Biochemist: The target is a PRC-barrel domain-containing protein from a Thermoplasmata archaeon: MPAFKMEDLRNKPVFDNNGVHVGEIILTQQDKKTKLVRIAQLQIDPNLKIKYPNINRSVISLDLNIVSVDPTTKKVSLVKTVEELSSFWK

The starting binder is an antibody Fv, numbered sequentially along each chain: VH: QVQLQQSGPELVKPGVSVKISCKASGYTFTDYEIYWVKQRPGQGLEWIGWIIPDNGKTKYNEKFKGKATLTADTSSSTASMQLSSLTSEDSAVYFCARQLDEDDTYWGQGTSVTVSS VL: DIVLTQSPASLAVSLGQRATISCRASESVSFLTLIGLNWYQQKPGQPPKLLIYRGSKLASGIPARFSGSGSRTDFTLTINPVEADDVATYYCQQFFSVPYTFGSGTKLEIK

The two are predicted to dock like this:
């Protein structure tokens, strides 16, 4: 399981693998011992639904295995494109 | 030991408001959000919303927007829910909880609200 | 809203036997490896108690005779063997998508 701290993800904008803005992380929960994030929920950008009308959900839980954080810029990205992910957000 | 202590039962008339408190102890209050859940007899459980005490940010179930208002006071480690314009449909037990989806969930004991004329 | 439909609504099981409770979601509550489906036990006058989280993970202090399985839209809680202390109402609950929702409940009794 990837290791993120709250400050890595909390309130961050999220981009797909092509740099497309996907949304914002609105909820993070951490393990009380390790202080590592266990749950992050994404508020999906409403504009994404215009291009991908299959997307019906507004807030969903992220699989942290597809999340990366750039160590220099702190940019939060998904290792997949919206096209690859849109059927999971139906 | 983590504990969420809720305020006592409320017997109220229709049309008034009530405020239910949920005092947290045994952990760092600002590290976890507080969830509120309604349970009516025979109706099961309904999520009302959550609040993040660290910054006051909230998320509501649309069914409860305008009915419930969530607040948190970090100085007293207390989360509160105000229910406005009460009707008989608001008669229920209301729970606060720390987390809903982890093995270290903690629930308050519940607060009974009875709305009667 | 994701509707969680439980079956059966009530169940009577002999001590030592297996109880199986189903939960069907109107939309997927899974995303890749993530499963946002939990199971709660509730006894009268008590708050709900978490049994299973993320589809199949056993919560701390819960006996191994409780187990969960399933993905996407179809989930099962299994109690094997059933003991007298298991008389309660069981709820599935999704924490995958807002609004979070609970199943209709299944009441377990000993016959």
């Amino acid at each position: 399981m990837p290791a993120f701290k709250m400050e890595d993800l909390r309130n961050k904008p999220v981009f797909d693998n092509n740099g497309v803005h996907v949304g914002e992380i609105i909820l993070t929960q951490q393990d009380k011992k390790t202080k590592l994030v266990r749950i992050a929920q994404l508020q999906i950008d409403p504009n994404l639904k215009i291009k991908y009308p299959n997307i019906n959900r507004s807030v969903i839980s992220l699989d942290l295995n597809i999340v990366s954080v750039d160590p220099t810029t702190k940019k939060v990205s998904l290792v997949k494109t919206v096209e690859e992910l849109s059927s999971f957000w139906k | 030991q983590v504990q969420l202590q809720q305020s006592g039962p409320e017997l109220v008339k229709p049309g008034v408001s009530v405020k239910i408190s949920c005092k947290a102890s045994g952990y760092t209050f600002t590290d976890y959000e507080i969830y509120w859940v309604k349970q009516r007899p025979g109706q099961g459980l309904e999520w009302i919303g959550w609040i993040i005490p660290d910054n006051g940010k909230t998320k509501y179930n649309e069914k409860f927007k305008g009915k419930a208002t969530l607040t948190a006071d970090t100085s007293s480690s207390t989360a509160s829910m105000q229910l406005s314009s009460l009707t008989s449909e608001d008669s229920a037990v209301y729970f606060c909880a720390r987390q809903l989806d982890e093995d270290d969930t903690y629930w308050g004991q519940g607060t009974s609200v009875t709305v009667s004329s | 809203d994701i509707v969680l439909t439980q079956s059966p609504a009530s169940l009577a099981v002999s001590l030592g036997q297996r109880a199986t409770i189903s939960c069907r979601a109107s939309e997927s509550v899974s995303f890749l490896t993530l499963i946002g489906l939990n199971w709660y036990q509730q006894k009268p006058g008590q708050p709900p108690k978490l049994l299973i989280y993320r589809g199949s993970k056993l919560a701390s202090g819960i006996p191994a005779r409780f187990s969960g399985s399933g993905s996407r839209t179809d989930f099962t809680l299994t109690i094997n063997p059933v003991e007298a202390d298991d008389v309660a109402t069981y709820y599935c609950q999704q924490f995958f998508s807002v609004p979070y929702t609970f199943g209709s409940g299944t009441k377990l009794e000993i016959k």

How does it sit?

Structural biologist: The structures and outcomes here are computed predictions, plausible but untested by measurement. The heavy chain covers target I26, L27 and Q29. Light CDR-L1 rests against a hydrophobic patch around target L62, I66 and F88, while CDR-L3 pairs its backbone with target V59 and S61. This is our first baseline.

Biochemist: We begin with light L34D and F95L. L34 lies against target S61 and D63; F95 touches target I39, and its backbone bonds to Q41 and S61. Tell me whether these substitutions affect binding.

Structural biologist: They seem to: predicted binding weakens sharply. No reliable pose emerges, so I can only suspect that aspartate is unwelcome beside the acidic target D63.

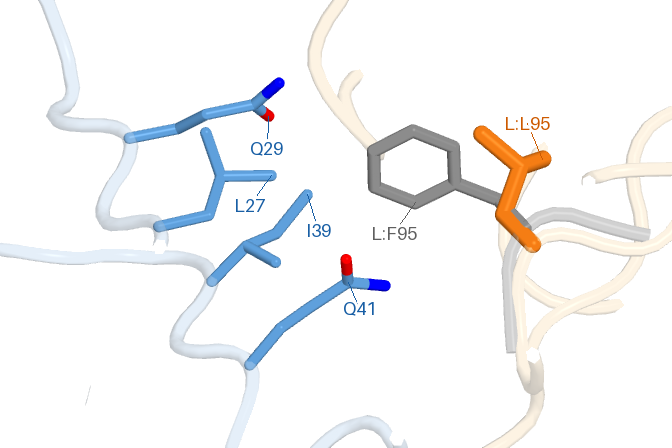
Light F95L laid onto the earlier pose, with the old side chain gray, the new one orange, and target L27, Q29, I39 and Q41 blue. Dashes in these pictures mark polar contacts in a single prediction; the text follows the consensus of the predictions, so the two can differ.

Biochemist: Heavy Y35 hydrogen-bonds to target Q29. Does heavy Y35K, with light F95V beside target I39, weaken or strengthen the grip?

Structural biologist: It weakens the predicted grip greatly. The binder's placement becomes uncertain, and two aromatic rings disappear together, so neither can be singled out.

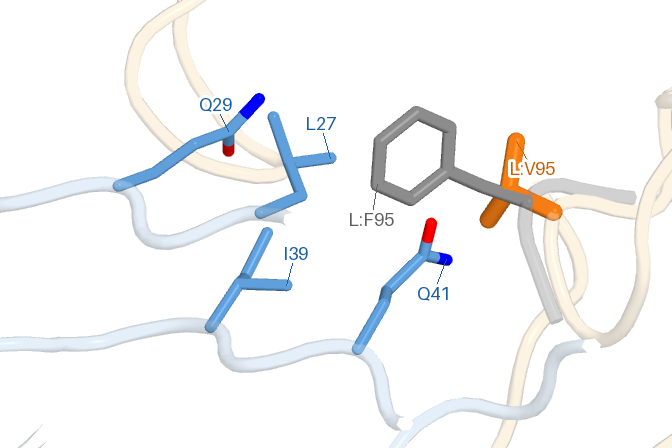
Light F95V laid onto the earlier pose, near target L27, Q29, I39 and Q41.

Biochemist: Light R54 bonds to the backbone of target R38, and light Y100 touches and hydrogen-bonds to target Q41. Do R54K and Y100K help or hurt?

Structural biologist: They hurt badly in the prediction, leaving no trustworthy pose. Lysine may be unable to reproduce either residue's bonding geometry.

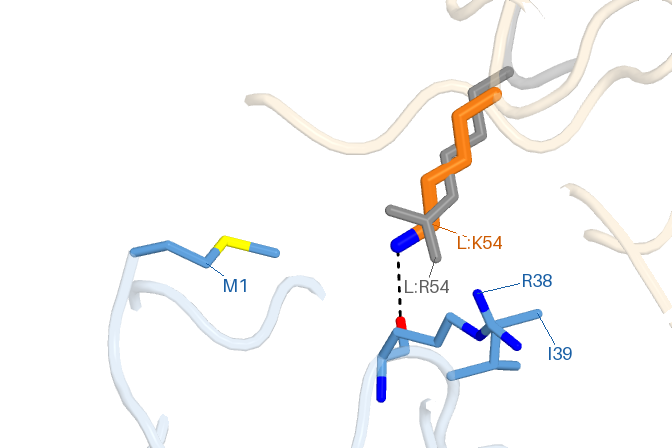
Light R54K with target M1, R38 and I39.

Biochemist: Light F31 contacts target I60, L62, I66, L85, F88 and W89. With F31I, plus light L34S beside target S61 and D63, would binding suffer?

Structural biologist: Yes, predicted binding would suffer severely. The pose is too uncertain to read, though shrinking two hydrophobic side chains plausibly costs CDR-L1 its hold.

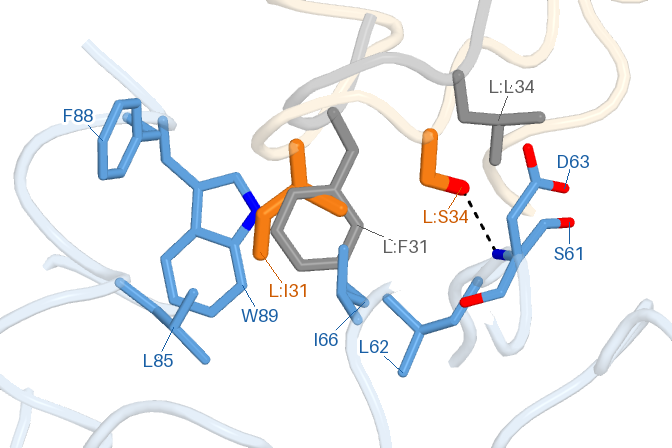
Light F31I and L34S with target S61, L62, D63, I66, L85, F88 and W89.

Biochemist: Next come heavy K57R and L100G. K57 rests on target I26, while L100 has no consistent contact. Tell me whether binding changes.

Structural biologist: It seems to: predicted binding improves greatly, and both enter the baseline. Heavy R57 keeps target I26 and adds a salt bridge to E24. The heavy G100 backbone bonds to target Q29 and Q30, and heavy D101 also bonds to Q30, although heavy E102 loses its salt bridge to target R38. Glycine may let CDR-H3 approach the strand, but either substitution could drive the gain.

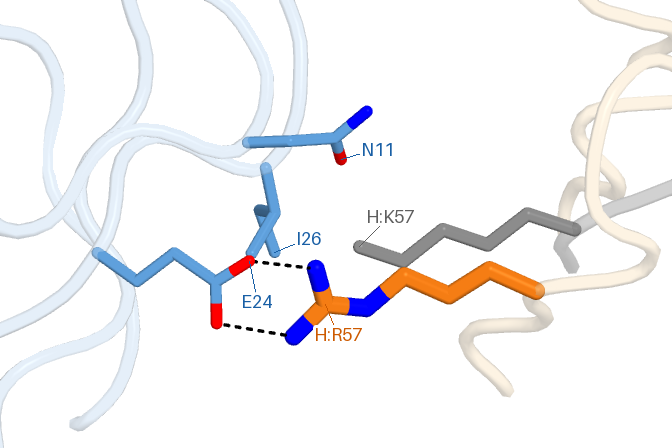
Heavy K57R with target N11, E24 and I26.

Biochemist: Heavy G100L reverses that glycine beside target Q30. Light F96L replaces a ring lying against target R57 and S61. Do they weaken or strengthen the grip?

Structural biologist: They weaken it, as modelled. Heavy L100 loses the bonds to target Q29 and Q30, and light L96 keeps only its backbone pairing with target S61. Either loss could account for it.

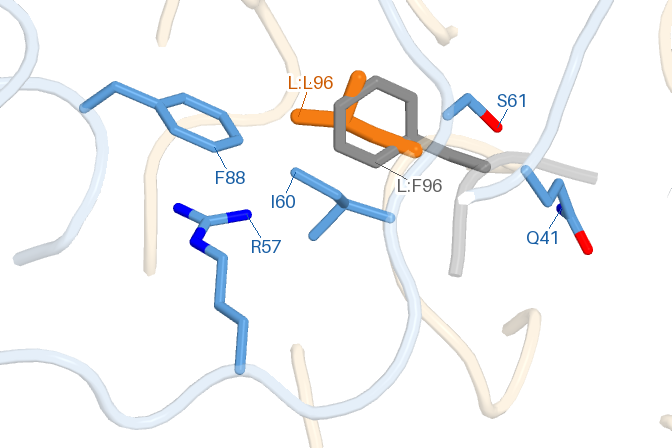
Light F96L with target Q41, R57, I60, S61 and F88.

Biochemist: Light S30 makes no lasting contact, and light F31 sits on the hydrophobic patch. Do S30T and F31M help or hurt?

Structural biologist: They help predicted binding, and both carry forward. Light T30 grazes target F88, while light M31 contacts target L62, D63 and F88. Flexible methionine may fit more comfortably, but it touches less of the patch, so contacts alone don't explain the gain.

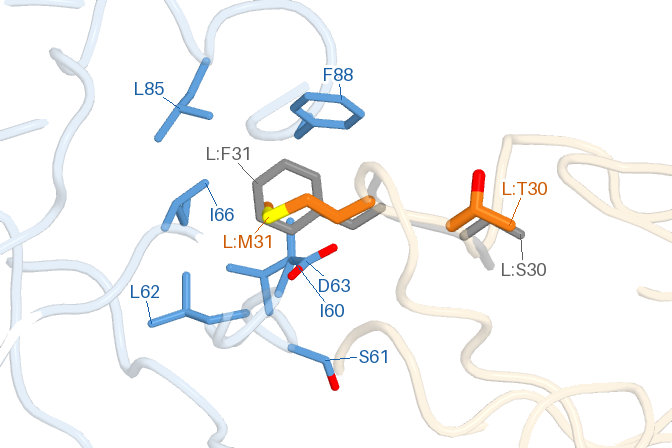
Light F31M and S30T with target residues including L62, D63, I66 and F88.

Biochemist: Light S60 brushes target K32; light S97 touches target R57 and bonds to the V59 backbone. With S60K and S97N, would binding suffer?

Structural biologist: Yes, a large drop is predicted. Light K60 puts a positive charge near target K32, which loses contacts with heavy D103 and D104. Light N97 gives up the hydrogen bond. Repulsion and lost bonding may both contribute.

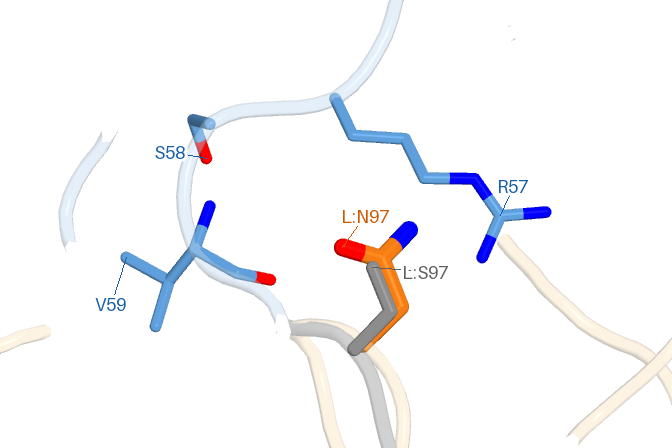
Light S97N with target R57, S58 and V59.

Biochemist: Heavy K59 bonds to target Q43 and touches V59. Tell me whether heavy K59V, with light F95L over target I39, affects binding.

Structural biologist: Apparently so: computed binding weakens. The valine still touches target V59 but cannot bond to Q43. The leucine loses target I39 and the bond to Q41. Both replacements may simply lack the reach.

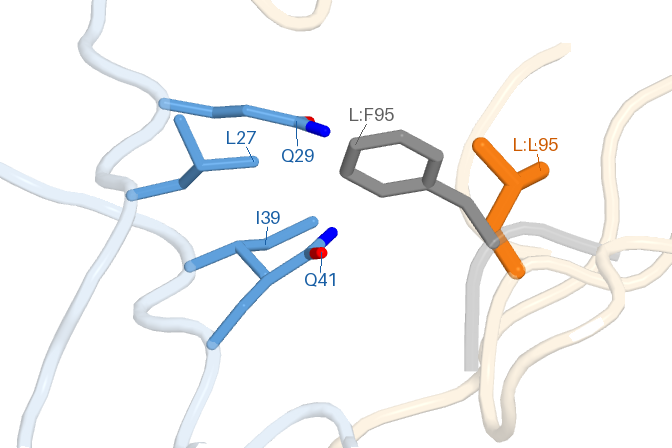
Light F95L with target L27, Q29, I39 and Q41.

Biochemist: This round pairs light M31F, against target L62, D63 and F88, with light F95Y, against target I39. Is the grip weaker or stronger?

Structural biologist: Much weaker in the prediction. Light F31 regains target I66 and L85, and light Y95 keeps the old contacts, so nothing local explains it. Heavy CDR-H3 does lose bonds to target Q30 and K32, perhaps through a shift in pose.

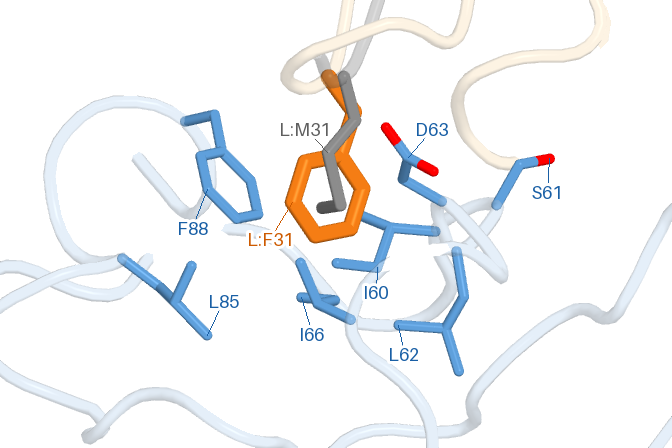
Light M31F with target residues including L62, D63, I66, L85 and F88.

Biochemist: Light E27 forms a salt bridge with target R57, and light Y100 bonds to target Q41. Do E27D and Y100N help or hurt?

Structural biologist: They are predicted to hurt. Each replacement scarcely reaches its partner, and heavy CDR-H3 loses bonds to target Q30. Keeping charge or polarity seems insufficient when the side chains are shorter.

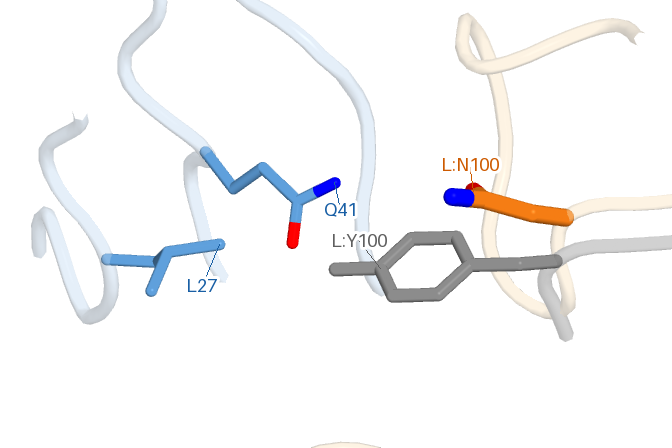
Light Y100N with target L27 and Q41.

Biochemist: Heavy D104 lies against target K32 in a salt bridge. With heavy D104E, and light Y100R at target Q41, would binding suffer?

Structural biologist: Yes, it is expected to. Heavy E104 keeps the bridge, but neighbouring D103 loses its hold on target K32. Light R100 bonds to target Q41 without packing against it, which suggests the tyrosine ring contributes too.

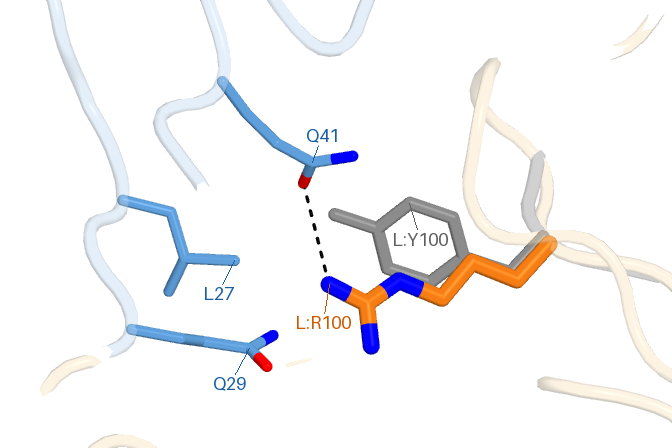
Light Y100R with target L27, Q29 and Q41.

Biochemist: Heavy E33 touches target L27. Light R54 touches target I39, close to the similarly charged R38. Tell me whether heavy E33W and light R54W affect binding.

Structural biologist: They seem to: modelled binding falls steeply. Heavy W33 adds contact and a hydrogen bond with target Q29, while light W54 trades target I39 for M1. Heavy CDR-H3 loses its bonds to target Q30, so the bulky rings may displace it.

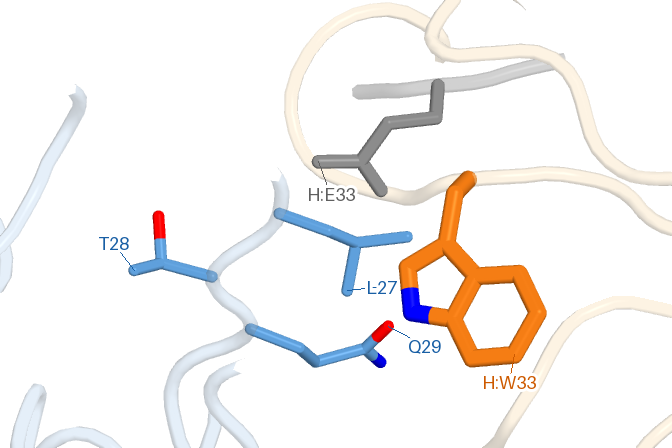
Heavy E33W with target L27, T28 and Q29.

Biochemist: Heavy R57 bridges to target E24 and touches I26; light L34 spans target S61, L62 and D63. Do heavy R57Q and light L34I loosen or tighten the grip?

Structural biologist: They loosen the predicted grip. Heavy Q57 merely brushes target N11, light I34 retains only target D63, and light V98 loses its pairing with target V59. The missing charge and altered branching are both plausible causes.

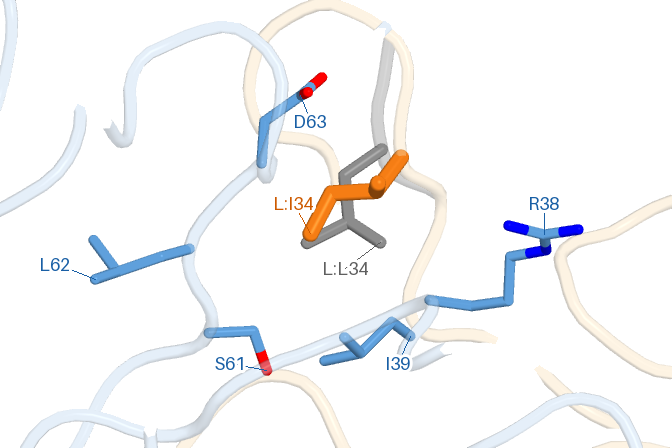
Light L34I with target R38, I39, S61, L62 and D63.

Biochemist: Heavy N55 grazes target N11. Heavy E102 pairs with the target Q30 backbone and touches R38, though it sits near the acidic target D31. Do N55Y and E102F help or hurt?

Structural biologist: They hurt predicted binding greatly. Heavy Y55 makes little contact, and heavy F102 keeps only target R38. The bonds to target Q30 and the bridge to E24 disappear, probably outweighing any relief from repulsion.

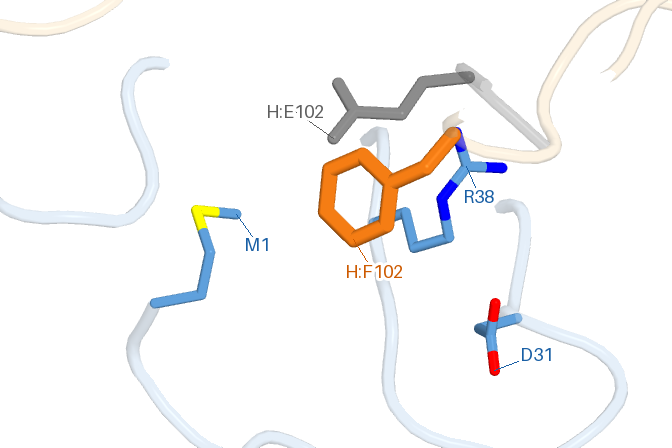
Heavy E102F, with the old binder laid onto the new pose, near target M1, D31 and R38.

Biochemist: Heavy Q99 only skims target Q29, and light L32 rests on target D63 and F88. With heavy Q99E and light L32F, would binding suffer?

Structural biologist: No, predicted binding would improve, and both join the baseline. Light F32 extends to target I66 and L85, while heavy E99 still only skims target Q29. Fuller coverage of the hydrophobic patch is the likelier reason, though the two changes aren't separated.

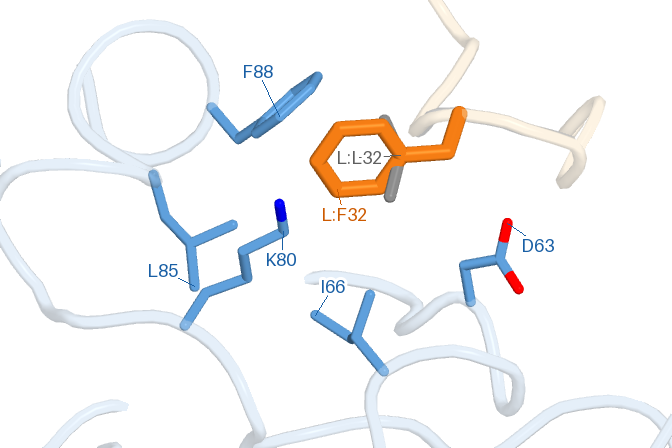
Light L32F with target D63, I66, K80, L85 and F88.

Biochemist: Light F32L takes that ring off the patch, and heavy G100L replaces the glycine paired with target Q30. Tell me whether binding changes.

Structural biologist: It seems to: predicted binding weakens sharply. Light L32 holds only target F88. Heavy L100 touches target Q29, but its loop loses the bonds to Q30. Both regions probably contribute.

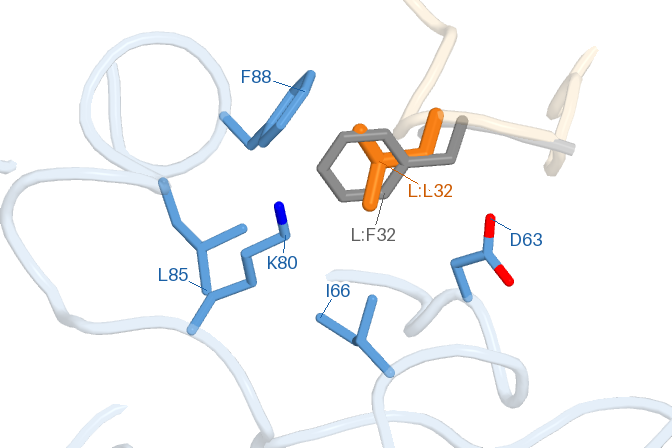
Light F32L with target D63, I66, K80, L85 and F88.

Biochemist: Heavy D103 bonds to the target K32 backbone, near target D31, and heavy D104 forms the salt bridge to that lysine. Do D103Y and D104S weaken or strengthen the grip?

Structural biologist: They weaken it greatly, as modelled. Neither replacement keeps a stable contact, and the bonds to target Q30 go too. The acidic pair may anchor the whole loop.

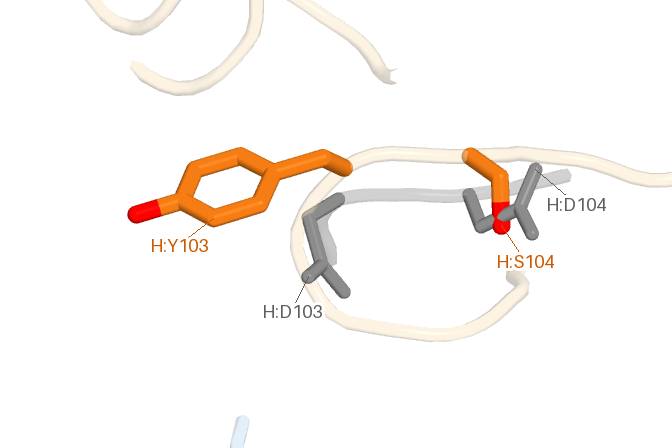
Heavy D103Y and D104S, with the old binder laid onto the new pose and no target residue close enough to draw.

Biochemist: Which design comes out best overall?

Structural biologist: The one carrying heavy K57R, Q99E and L100G with light S30T, F31M and L32F. It has a confidently modelled interface and is predicted to bind far better than the start: VH: QVQLQQSGPELVKPGVSVKISCKASGYTFTDYEIYWVKQRPGQGLEWIGWIIPDNGRTKYNEKFKGKATLTADTSSSTASMQLSSLTSEDSAVYFCAREGDEDDTYWGQGTSVTVSS VL: DIVLTQSPASLAVSLGQRATISCRASESVTMFTLIGLNWYQQKPGQPPKLLIYRGSKLASGIPARFSGSGSRTDFTLTINPVEADDVATYYCQQFFSVPYTFGSGTKLEIK

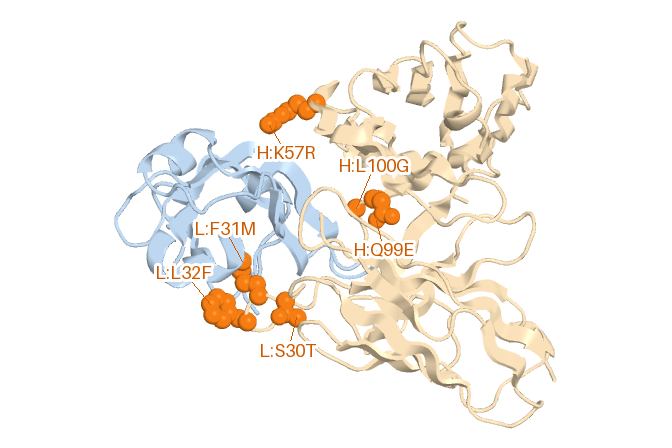
The final complex, with the target pale blue, the binder pale orange and side chains that differ from the start as orange spheres.

Biochemist: What does this target want from a binder?

Structural biologist: The substitutions come in pairs, so individual preferences are inferences. In the heavy chain, the predictions favor glycine at 100 and the acidic run from 101 to 104, pairing with the target Q30 backbone and holding K32. They also favor arginine at heavy 57 for target E24, while heavy W50 and I52 cover target L27.

In the light chain, they favor methionine at 31 and phenylalanine at 32 on the hydrophobic patch, with T33 and L34 holding target D63. Light F95, F96 and Y100 supply aromatic packing or hydrogen bonds around target I39, Q41 and S61, and light E27 has the length to reach target R57.

They disfavor positive charge near target K32, shortened side chains that miss their partners, and added bulk that gains a local contact while the pairing with target Q30 is lost.